# Minibinder mutations against the toxin RelE

Target, the addiction module toxin RelE from Thermodesulfobacteriota: MLRIFKTKWFSRFAQREGLANDKLLEALREIEHGLIDADYRGGLLKKRIAREGSGKSGGFRTIIAYRSETRCVFMFAFVKQDKANLNKSEVVEYRTAADIYL

Starting design, a 63-residue minibinder: QEERISLKQLLRLLEKLGFDGSGEDKEEKEEMTKEIFDKTVKLFGLSPEQKKELAAVIKKNFQ

Modelled complex:
Amino acid sequence: MLRIFKTKWFSRFAQREGLANDKLLEALREIEHGLIDADYRGGLLKKRIAREGSGKSGGFRTIIAYRSETRCVFMFAFVKQDKANLNKSEVVEYRTAADIYL
Amino acid sequence: QEERISLKQLLRLLEKLGFDGSGEDKEEKEEMTKEIFDKTVKLFGLSPEQKKELAAVIKKNFQ
Repeated sequence: MLRIFKTKWFSRFAQREGLANDKLLEALREIEHGLIDADYRGGLLKKRIAREGSGKSGGFRTIIAYRSETRCVFMFAFVKQDKANLNKSEVVEYRTAADIYL
Repeated sequence: QEERISLKQLLRLLEKLGFDGSGEDKEEKEEMTKEIFDKTVKLFGLSPEQKKELAAVIKKNFQ
């Protein structure tokens, strides 16, 4: 049975930005069907989530730890304007986090 | 996976990220917290002092 969690950081971000749980569940359904934006390996992935009312450039990039049929952890997020991608050291960092959250 | 950050870097990341247990009952929160603690101890081979440091970070940031 799949369990869904958020980090405290992600919860604060989602509340501040108006990112509702129904959008997170929609993203999870897409992830379960292989629709992801980047596979960083080790269960770490990037998923874009559309941002209502912000225009196309204001969408969210979410960093998620995912293990099929076990666990999905929404860990971190950013908007394209502030950050385009995780760099190599950040990928190692979040992949290590995924090892212990999953 | 050959690359992993140091324990110090991981503890800073855990302080940053934390865990949101507000949607879980008390028993489920305790299970997740213990699981994370146990996995970290195993992965890094923590000393007793390092276990205390990890426990403090988790207690502060994993509600």

The site on the target includes the strand residues Arg3, Phe5, Lys6 and Arg71, a helical stretch containing Lys8, Trp9 and Ser11, and the C-terminal helix, which supplies Val92, Glu93, Tyr94, Thr96, Ile100 and Tyr101. The binder meets it mainly with its N-terminal loop, its first two helices and the loop connecting them.

Nothing here is measured in a lab: both the structures and the outcomes are computed. Each trial mutates the best design so far, called the current lead, and is compared with it.

Trial 1. For Ile5Leu, Met32Phe and Thr40Phe together, the predicted effect on binding is unfavorable. In the N-terminal loop, Leu5 lacks the isoleucine's contact with target Val92 and its backbone hydrogen bond to Thr96. In helix 2, Phe32 loses target Phe5, while Phe40 rests more firmly on target Ile100 than threonine does. The losses may outweigh that gain, but no single mutation can be blamed. The starting design remains the current lead.

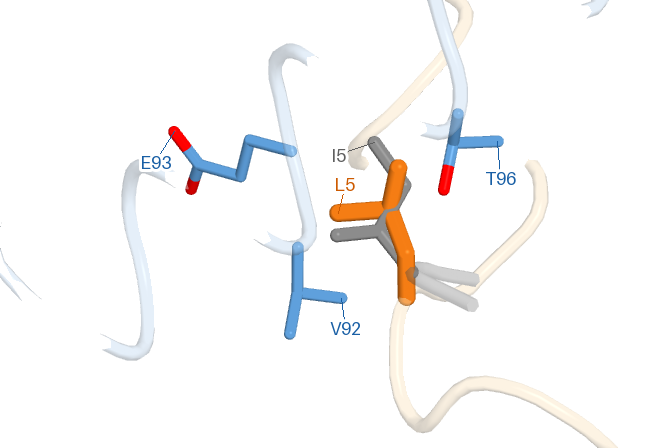
Ile5Leu beside target Val92, Glu93 and Thr96, with the old side chain gray, the new one orange and target residues blue. In every panel, a dashed line is a polar contact in that particular model; only those that persist from model to model count as bonds in the text.

Trial 2. Phe19Leu is predicted to be favorable for binding. In the connecting loop, phenylalanine lies against target Phe5, whereas leucine only grazes that ring and its neighbors. Binder Glu28 and Lys29 now reach Phe5, and binder Glu24 loses both Phe5 and its salt bridge to target Arg3. The smaller side chain may let helix 2 settle against the strand, since its own contacts do not explain the gain. The mutation is carried forward.

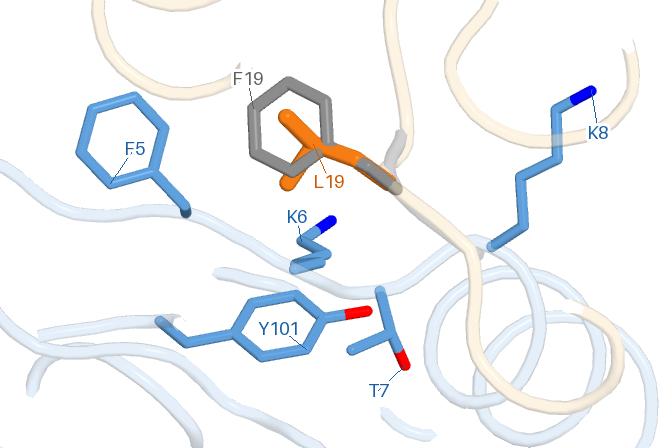
Phe19Leu with target Phe5, Lys6, Thr7, Lys8 and Tyr101.

Trial 3. The binder with Asp20Ile is expected to bind less avidly than the current lead. Asp20, in the same loop, hydrogen bonds to target Ser11 and pairs its backbone with that of target Lys6. Isoleucine keeps the pairing and adds contact with target Lys8, but has no polar group to offer the serine hydroxyl, which probably accounts for the loss. Asp20 stays.

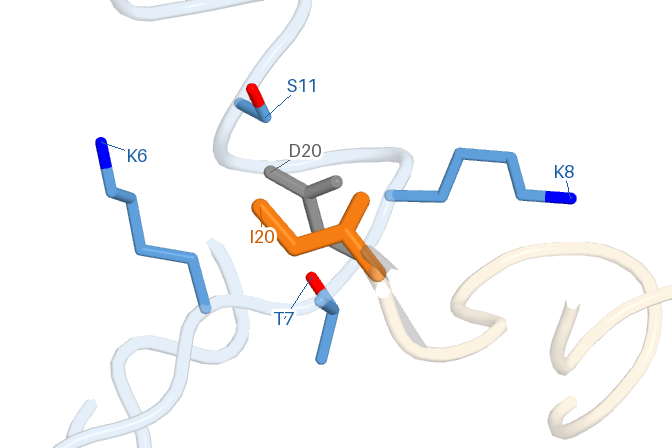
Asp20Ile with target Lys6, Thr7, Lys8 and Ser11.

Trial 4. With Asp20Leu, the modelled complex seems more loosely bound. Leucine gives up both the bond to target Ser11 and the backbone pairing with Lys6, and lies against target Phe5 instead. Both hydrophobic replacements lose the serine bond, suggesting that this position needs a hydrogen bond acceptor. The mutation is dropped.

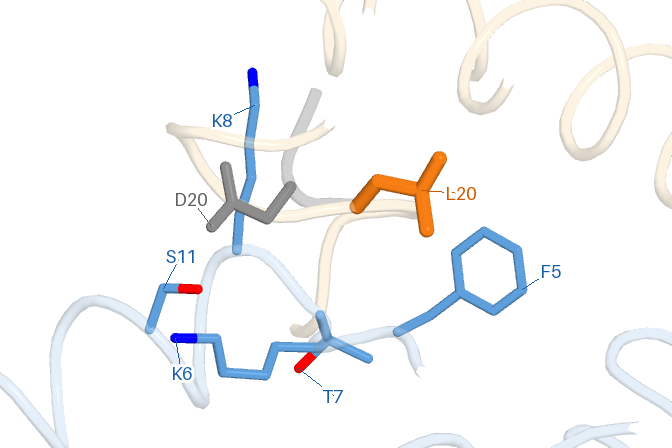
Asp20Leu with target Phe5, Lys6, Lys8 and Ser11.

Trial 5. For Leu17His, Leu19Ile and Glu35Ser, the computed effect on binding is strongly unfavorable. Leu17, at the end of helix 1, makes backbone hydrogen bonds to target Lys8 and Trp9; His17 loses these and bonds to Tyr101 instead. Ile19 contacts target Phe5 and Tyr101, and Ser35 in helix 2 trades a salt bridge to target Arg71 for a hydrogen bond. The rearranged backbone bonding is a plausible cause, though the mutations are not tested separately. None is kept.

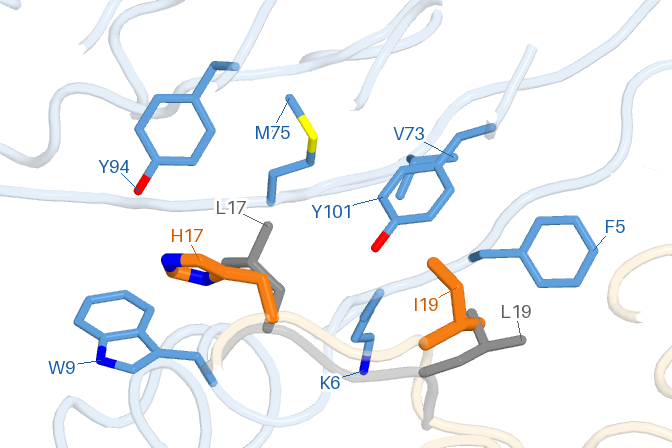
Leu17His and Leu19Ile with target Phe5, Trp9, Tyr94 and Tyr101.

Trial 6. Met32Arg is predicted to be highly unfavorable for binding. Methionine reaches from helix 2 to target Phe5, Arg71 and Tyr101, while arginine retains only Phe5. Binder Leu17 also loses its backbone bonds to target Lys8 and Trp9. A positive charge probably fits poorly on this largely hydrophobic patch beside Arg71, and the disturbance appears to spread to helix 1. Met32 stays.

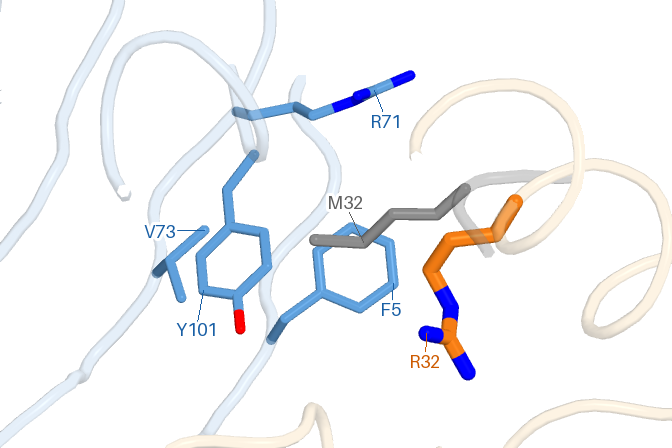
Met32Arg with target Phe5, Arg71, Val73 and Tyr101.

Trial 7. The binder with Glu27Lys, Met32Phe and Phe44Tyr should, by prediction, bind about as avidly as the current lead. All three lie in helix 2. Neither residue at 27 makes lasting contact with the target, and Tyr44 only brushes target Thr96. Here Phe32 keeps all of methionine's partners and adds target Val73, so the patch seems able to accept another hydrophobic side chain. The current lead is unchanged.

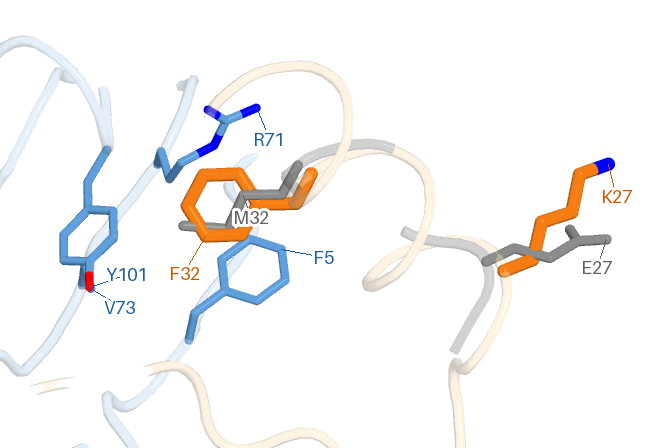
Met32Phe and Glu27Lys with target Phe5, Arg71, Val73 and Tyr101.

Trial 8. With Glu24Val, Lys29Phe and Phe44Tyr, the modelled complex seems more tightly bound. Glu24, in the connecting loop, has no stable target contact, whereas valine sits against target Phe5. Phe29 gives up the lysine's contact with that ring, Tyr44 again just brushes target Thr96, and binder Leu19 settles onto target Tyr101. Nonpolar cover for Phe5 from Val24 is a reasonable explanation, but it is not isolated. All three mutations enter the current lead.

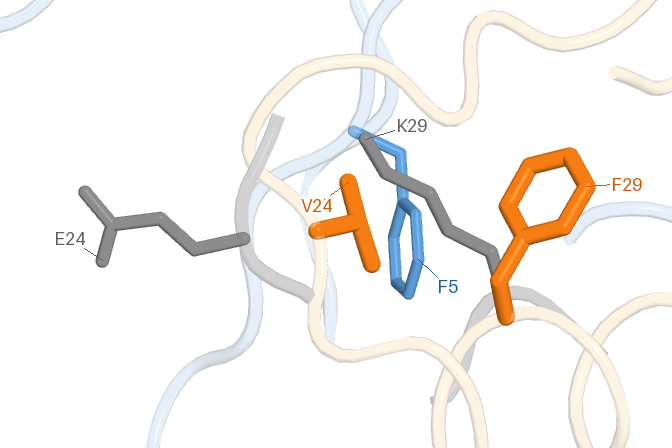
Glu24Val and Lys29Phe with target Phe5.

Trial 9. For Leu13Tyr, the predicted effect on binding is negligible. From helix 1, both side chains lie against target Glu93 and Tyr94, and the tyrosine hydroxyl adds a hydrogen bond to Glu93. Such a bond may do little more than replace one to water. Leu13 is retained.

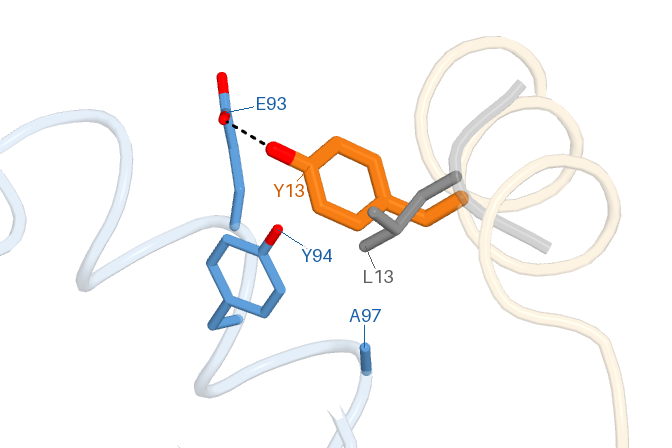
Leu13Tyr with target Glu93, Tyr94 and Ala97.

Trial 10. Glu28Leu is computed to be neutral for binding. Leucine preserves this helix 2 position's contacts with target Arg3 and Phe5 but cannot form the salt bridge to Arg3. Either the charge pair contributes little or nonpolar contact makes up for it. Glu28 stays.

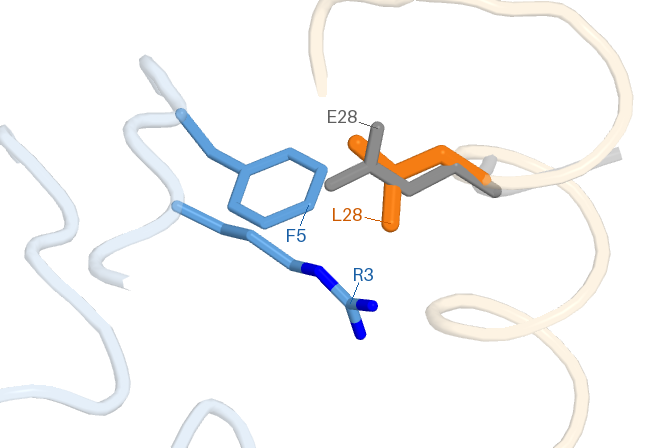
Glu28Leu with target Arg3 and Phe5.

Trial 11. The binder with Glu35Met is expected to bind about as avidly as the current lead. Methionine exchanges the salt bridge to target Arg71 for nonpolar contact with Arg71, Tyr101 and Leu102. As at position 28, the charge pair looks replaceable. The mutation is not adopted.

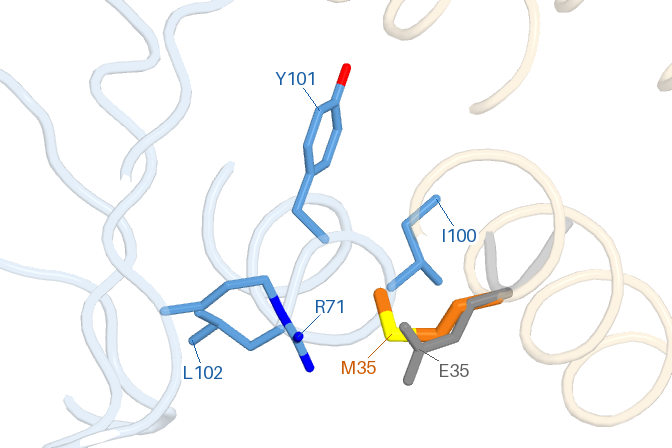
Glu35Met with target Arg71, Ile100, Tyr101 and Leu102.

Trial 12. With Leu14Trp, Met32Asp and Phe62Tyr, the predicted complex seems more loosely bound. Trp14 in helix 1 keeps target Tyr101 and adds Ala97 and Ile100. Asp32 forms salt bridges to target Arg3 and Arg71 but leaves Tyr101, and Tyr62, near the binder's C-terminus, largely withdraws from that ring too. Uncovering Tyr101 may cost more than the charge pairs return, though the bulky tryptophan could also contribute. The set is dropped.

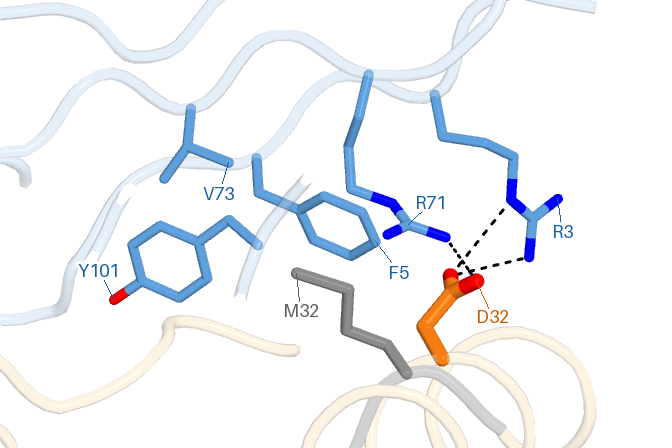
Met32Asp with target Arg3, Phe5, Arg71 and Tyr101.

Trial 13. For Gly18Leu, the computed effect on binding is unfavorable. Gly18, just past helix 1, makes a backbone hydrogen bond to target Tyr101. Leucine bonds to and rests on target Lys8 instead, while binder Leu17 takes over the Tyr101 bond. Further away, binder Ile5 loses target Val92 and its bond to Thr96. The turn probably relies on glycine's small size and backbone freedom, and Gly18 stays.

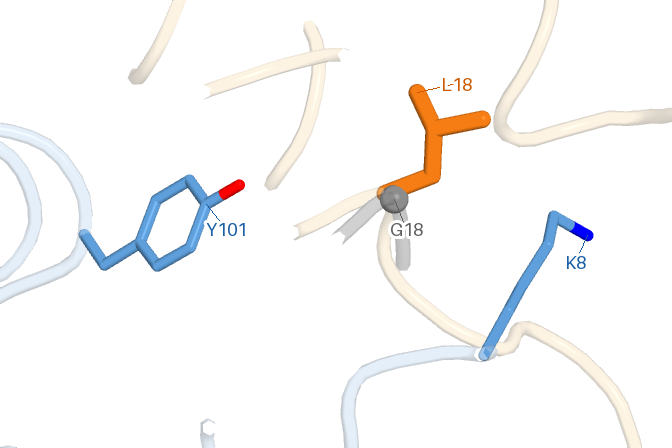
Gly18Leu with target Lys8 and Tyr101.

Trial 14. Leu13Arg is predicted to be neutral for binding. Arginine gains a salt bridge to target Glu93 and a hydrogen bond to Tyr94. Nearby, binder Lys16 loses its own bond to Tyr94 and its contact with target Phe76, so the changes may cancel. The current lead stands.

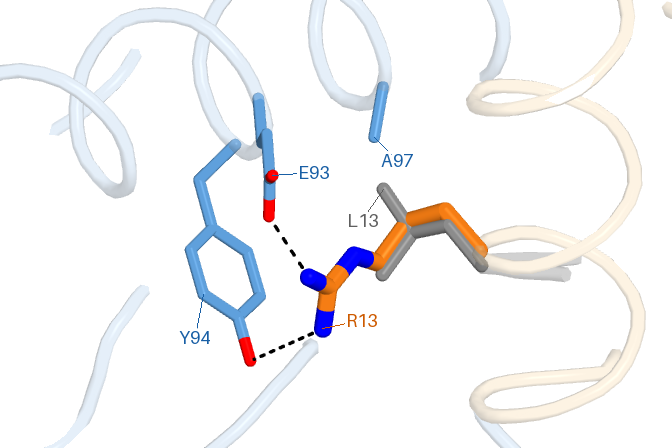
Leu13Arg with target Glu93, Tyr94 and Ala97.

Trial 15. The binder with Leu10Met is expected to match the current lead in binding strength. This helix 1 position rests on target Ile100, and methionine also reaches Thr96. Either hydrophobic side chain appears to cover the spot adequately. Leu10 is retained.

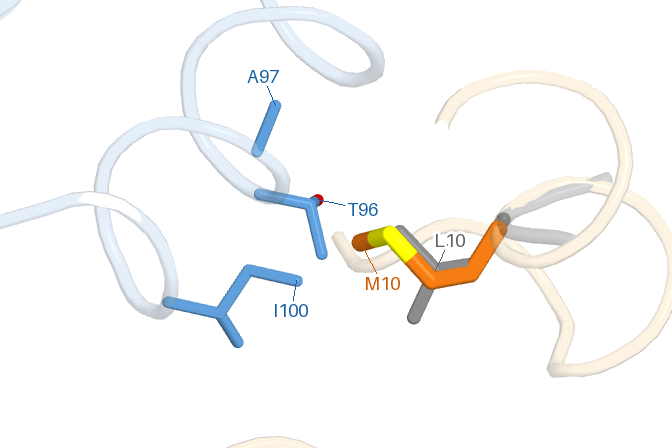
Leu10Met with target Thr96, Ala97 and Ile100.

Trial 16. With Leu14Tyr, the modelled complex seems about as tightly bound. Tyrosine contacts target Tyr101 as leucine does. Binder Leu43 gains target Ile100, while binder Leu13 loses target Tyr94 and binder Lys16 loses target Trp9 and Phe76. The ring seems to be accommodated at no net benefit, and it is not adopted.

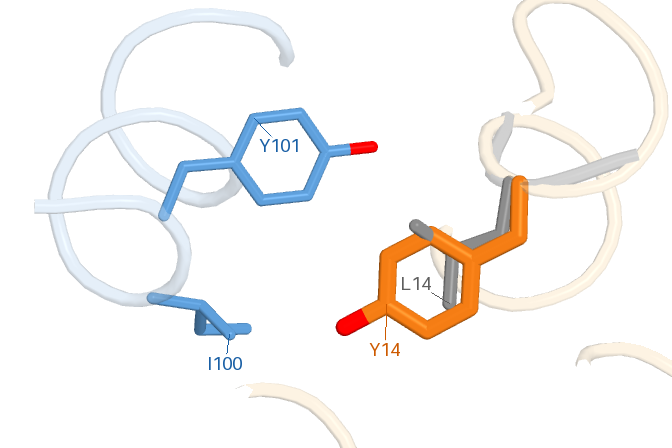
Leu14Tyr with target Ile100 and Tyr101.

Trial 17. For Leu13Trp, Leu19Val and Met32Gln, the predicted effect on binding is strongly unfavorable. Trp13 and Val19 keep the target partners of the leucines they replace. Gln32 hydrogen bonds to target Arg71 and the Tyr101 backbone but no longer packs against Tyr101. This echoes the other polar replacements of Met32, although the accompanying mutations may share the blame. None is carried forward.

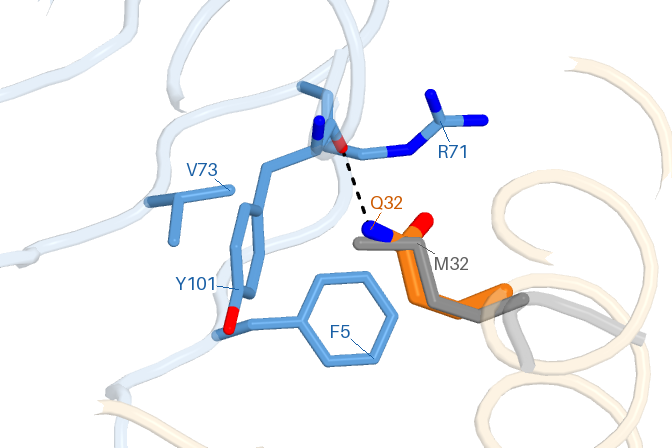
Met32Gln with target Phe5, Arg71, Val73 and Tyr101.

Trial 18. Glu35Arg is computed to be neutral for binding. The salt bridge to target Arg71 gives way to contact between like charges, while binder Lys39 gains a salt bridge to target Asp99. That may compensate, but tolerance of both methionine and arginine suggests that charge matters little at 35. Glu35 stays.

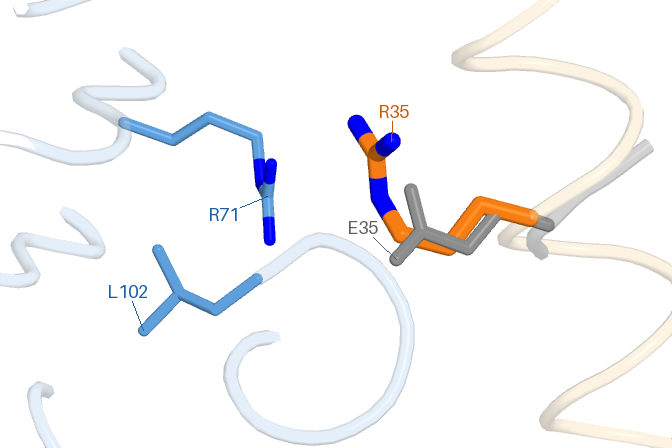
Glu35Arg with target Arg71 and Leu102.

Trial 19. The binder with Arg4Met, Ile5Thr and Leu13Lys is predicted to bind about as avidly as the current lead. Met4 lies against target Thr96 as arginine does. Thr5 has less side-chain contact with Thr96 but keeps the backbone bond to it, along with target Val92 and Glu93. Lys13 adds a salt bridge to Glu93 as binder Lys16 loses its bond to target Tyr94. The preserved loop contacts may explain the tolerance. The set is not kept.

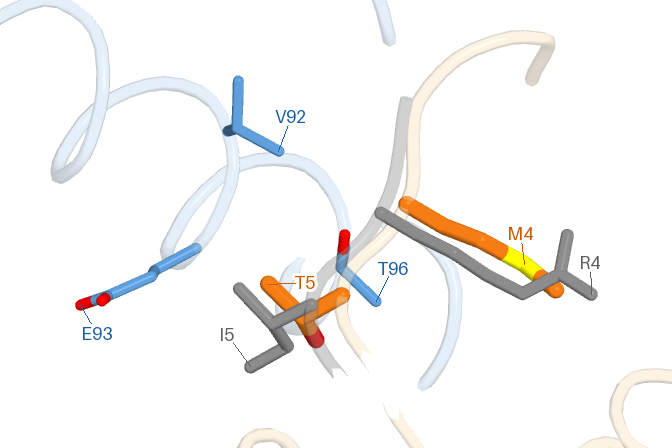
Ile5Thr and Arg4Met with target Val92, Glu93 and Thr96.

The best design overall comes from trial 8 and carries Phe19Leu, Glu24Val, Lys29Phe and Phe44Tyr. It is predicted to bind more strongly than the starting design, and its interface is modelled with confidence.

Final sequence: QEERISLKQLLRLLEKLGLDGSGVDKEEFEEMTKEIFDKTVKLYGLSPEQKKELAAVIKKNFQ

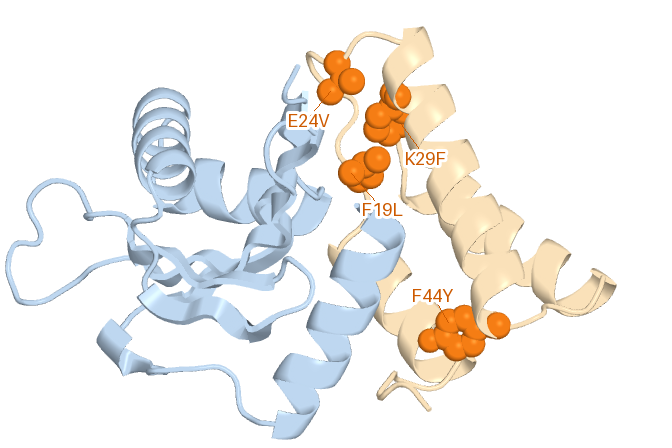
The final complex, with the target pale blue, the binder pale orange and the side chains that differ from the start as orange spheres.

The predictions favor nonpolar cover for target Phe5, Ile100 and Tyr101. Binder position 32 is central and suits methionine, with phenylalanine tolerated in one of two combinations. Leucine is preferred to phenylalanine at 19, and valine at 24 belongs to a favorable set. Hydrophobic side chains at binder positions 10, 14, 36 and 62 complete the cover, though only 10 and 14 are varied singly.

The predictions also favor preserving binder Leu17, Gly18 and Asp20, which hydrogen bond to target Lys6, Lys8, Trp9, Ser11 and Tyr101. Positions 13, 28 and 35 are more permissive, and making or breaking their salt bridges generally changes predicted binding little. The changes to avoid are a bulky residue at 18, a hydrophobic one at 20, and arginine, or probably any polar side chain, at 32.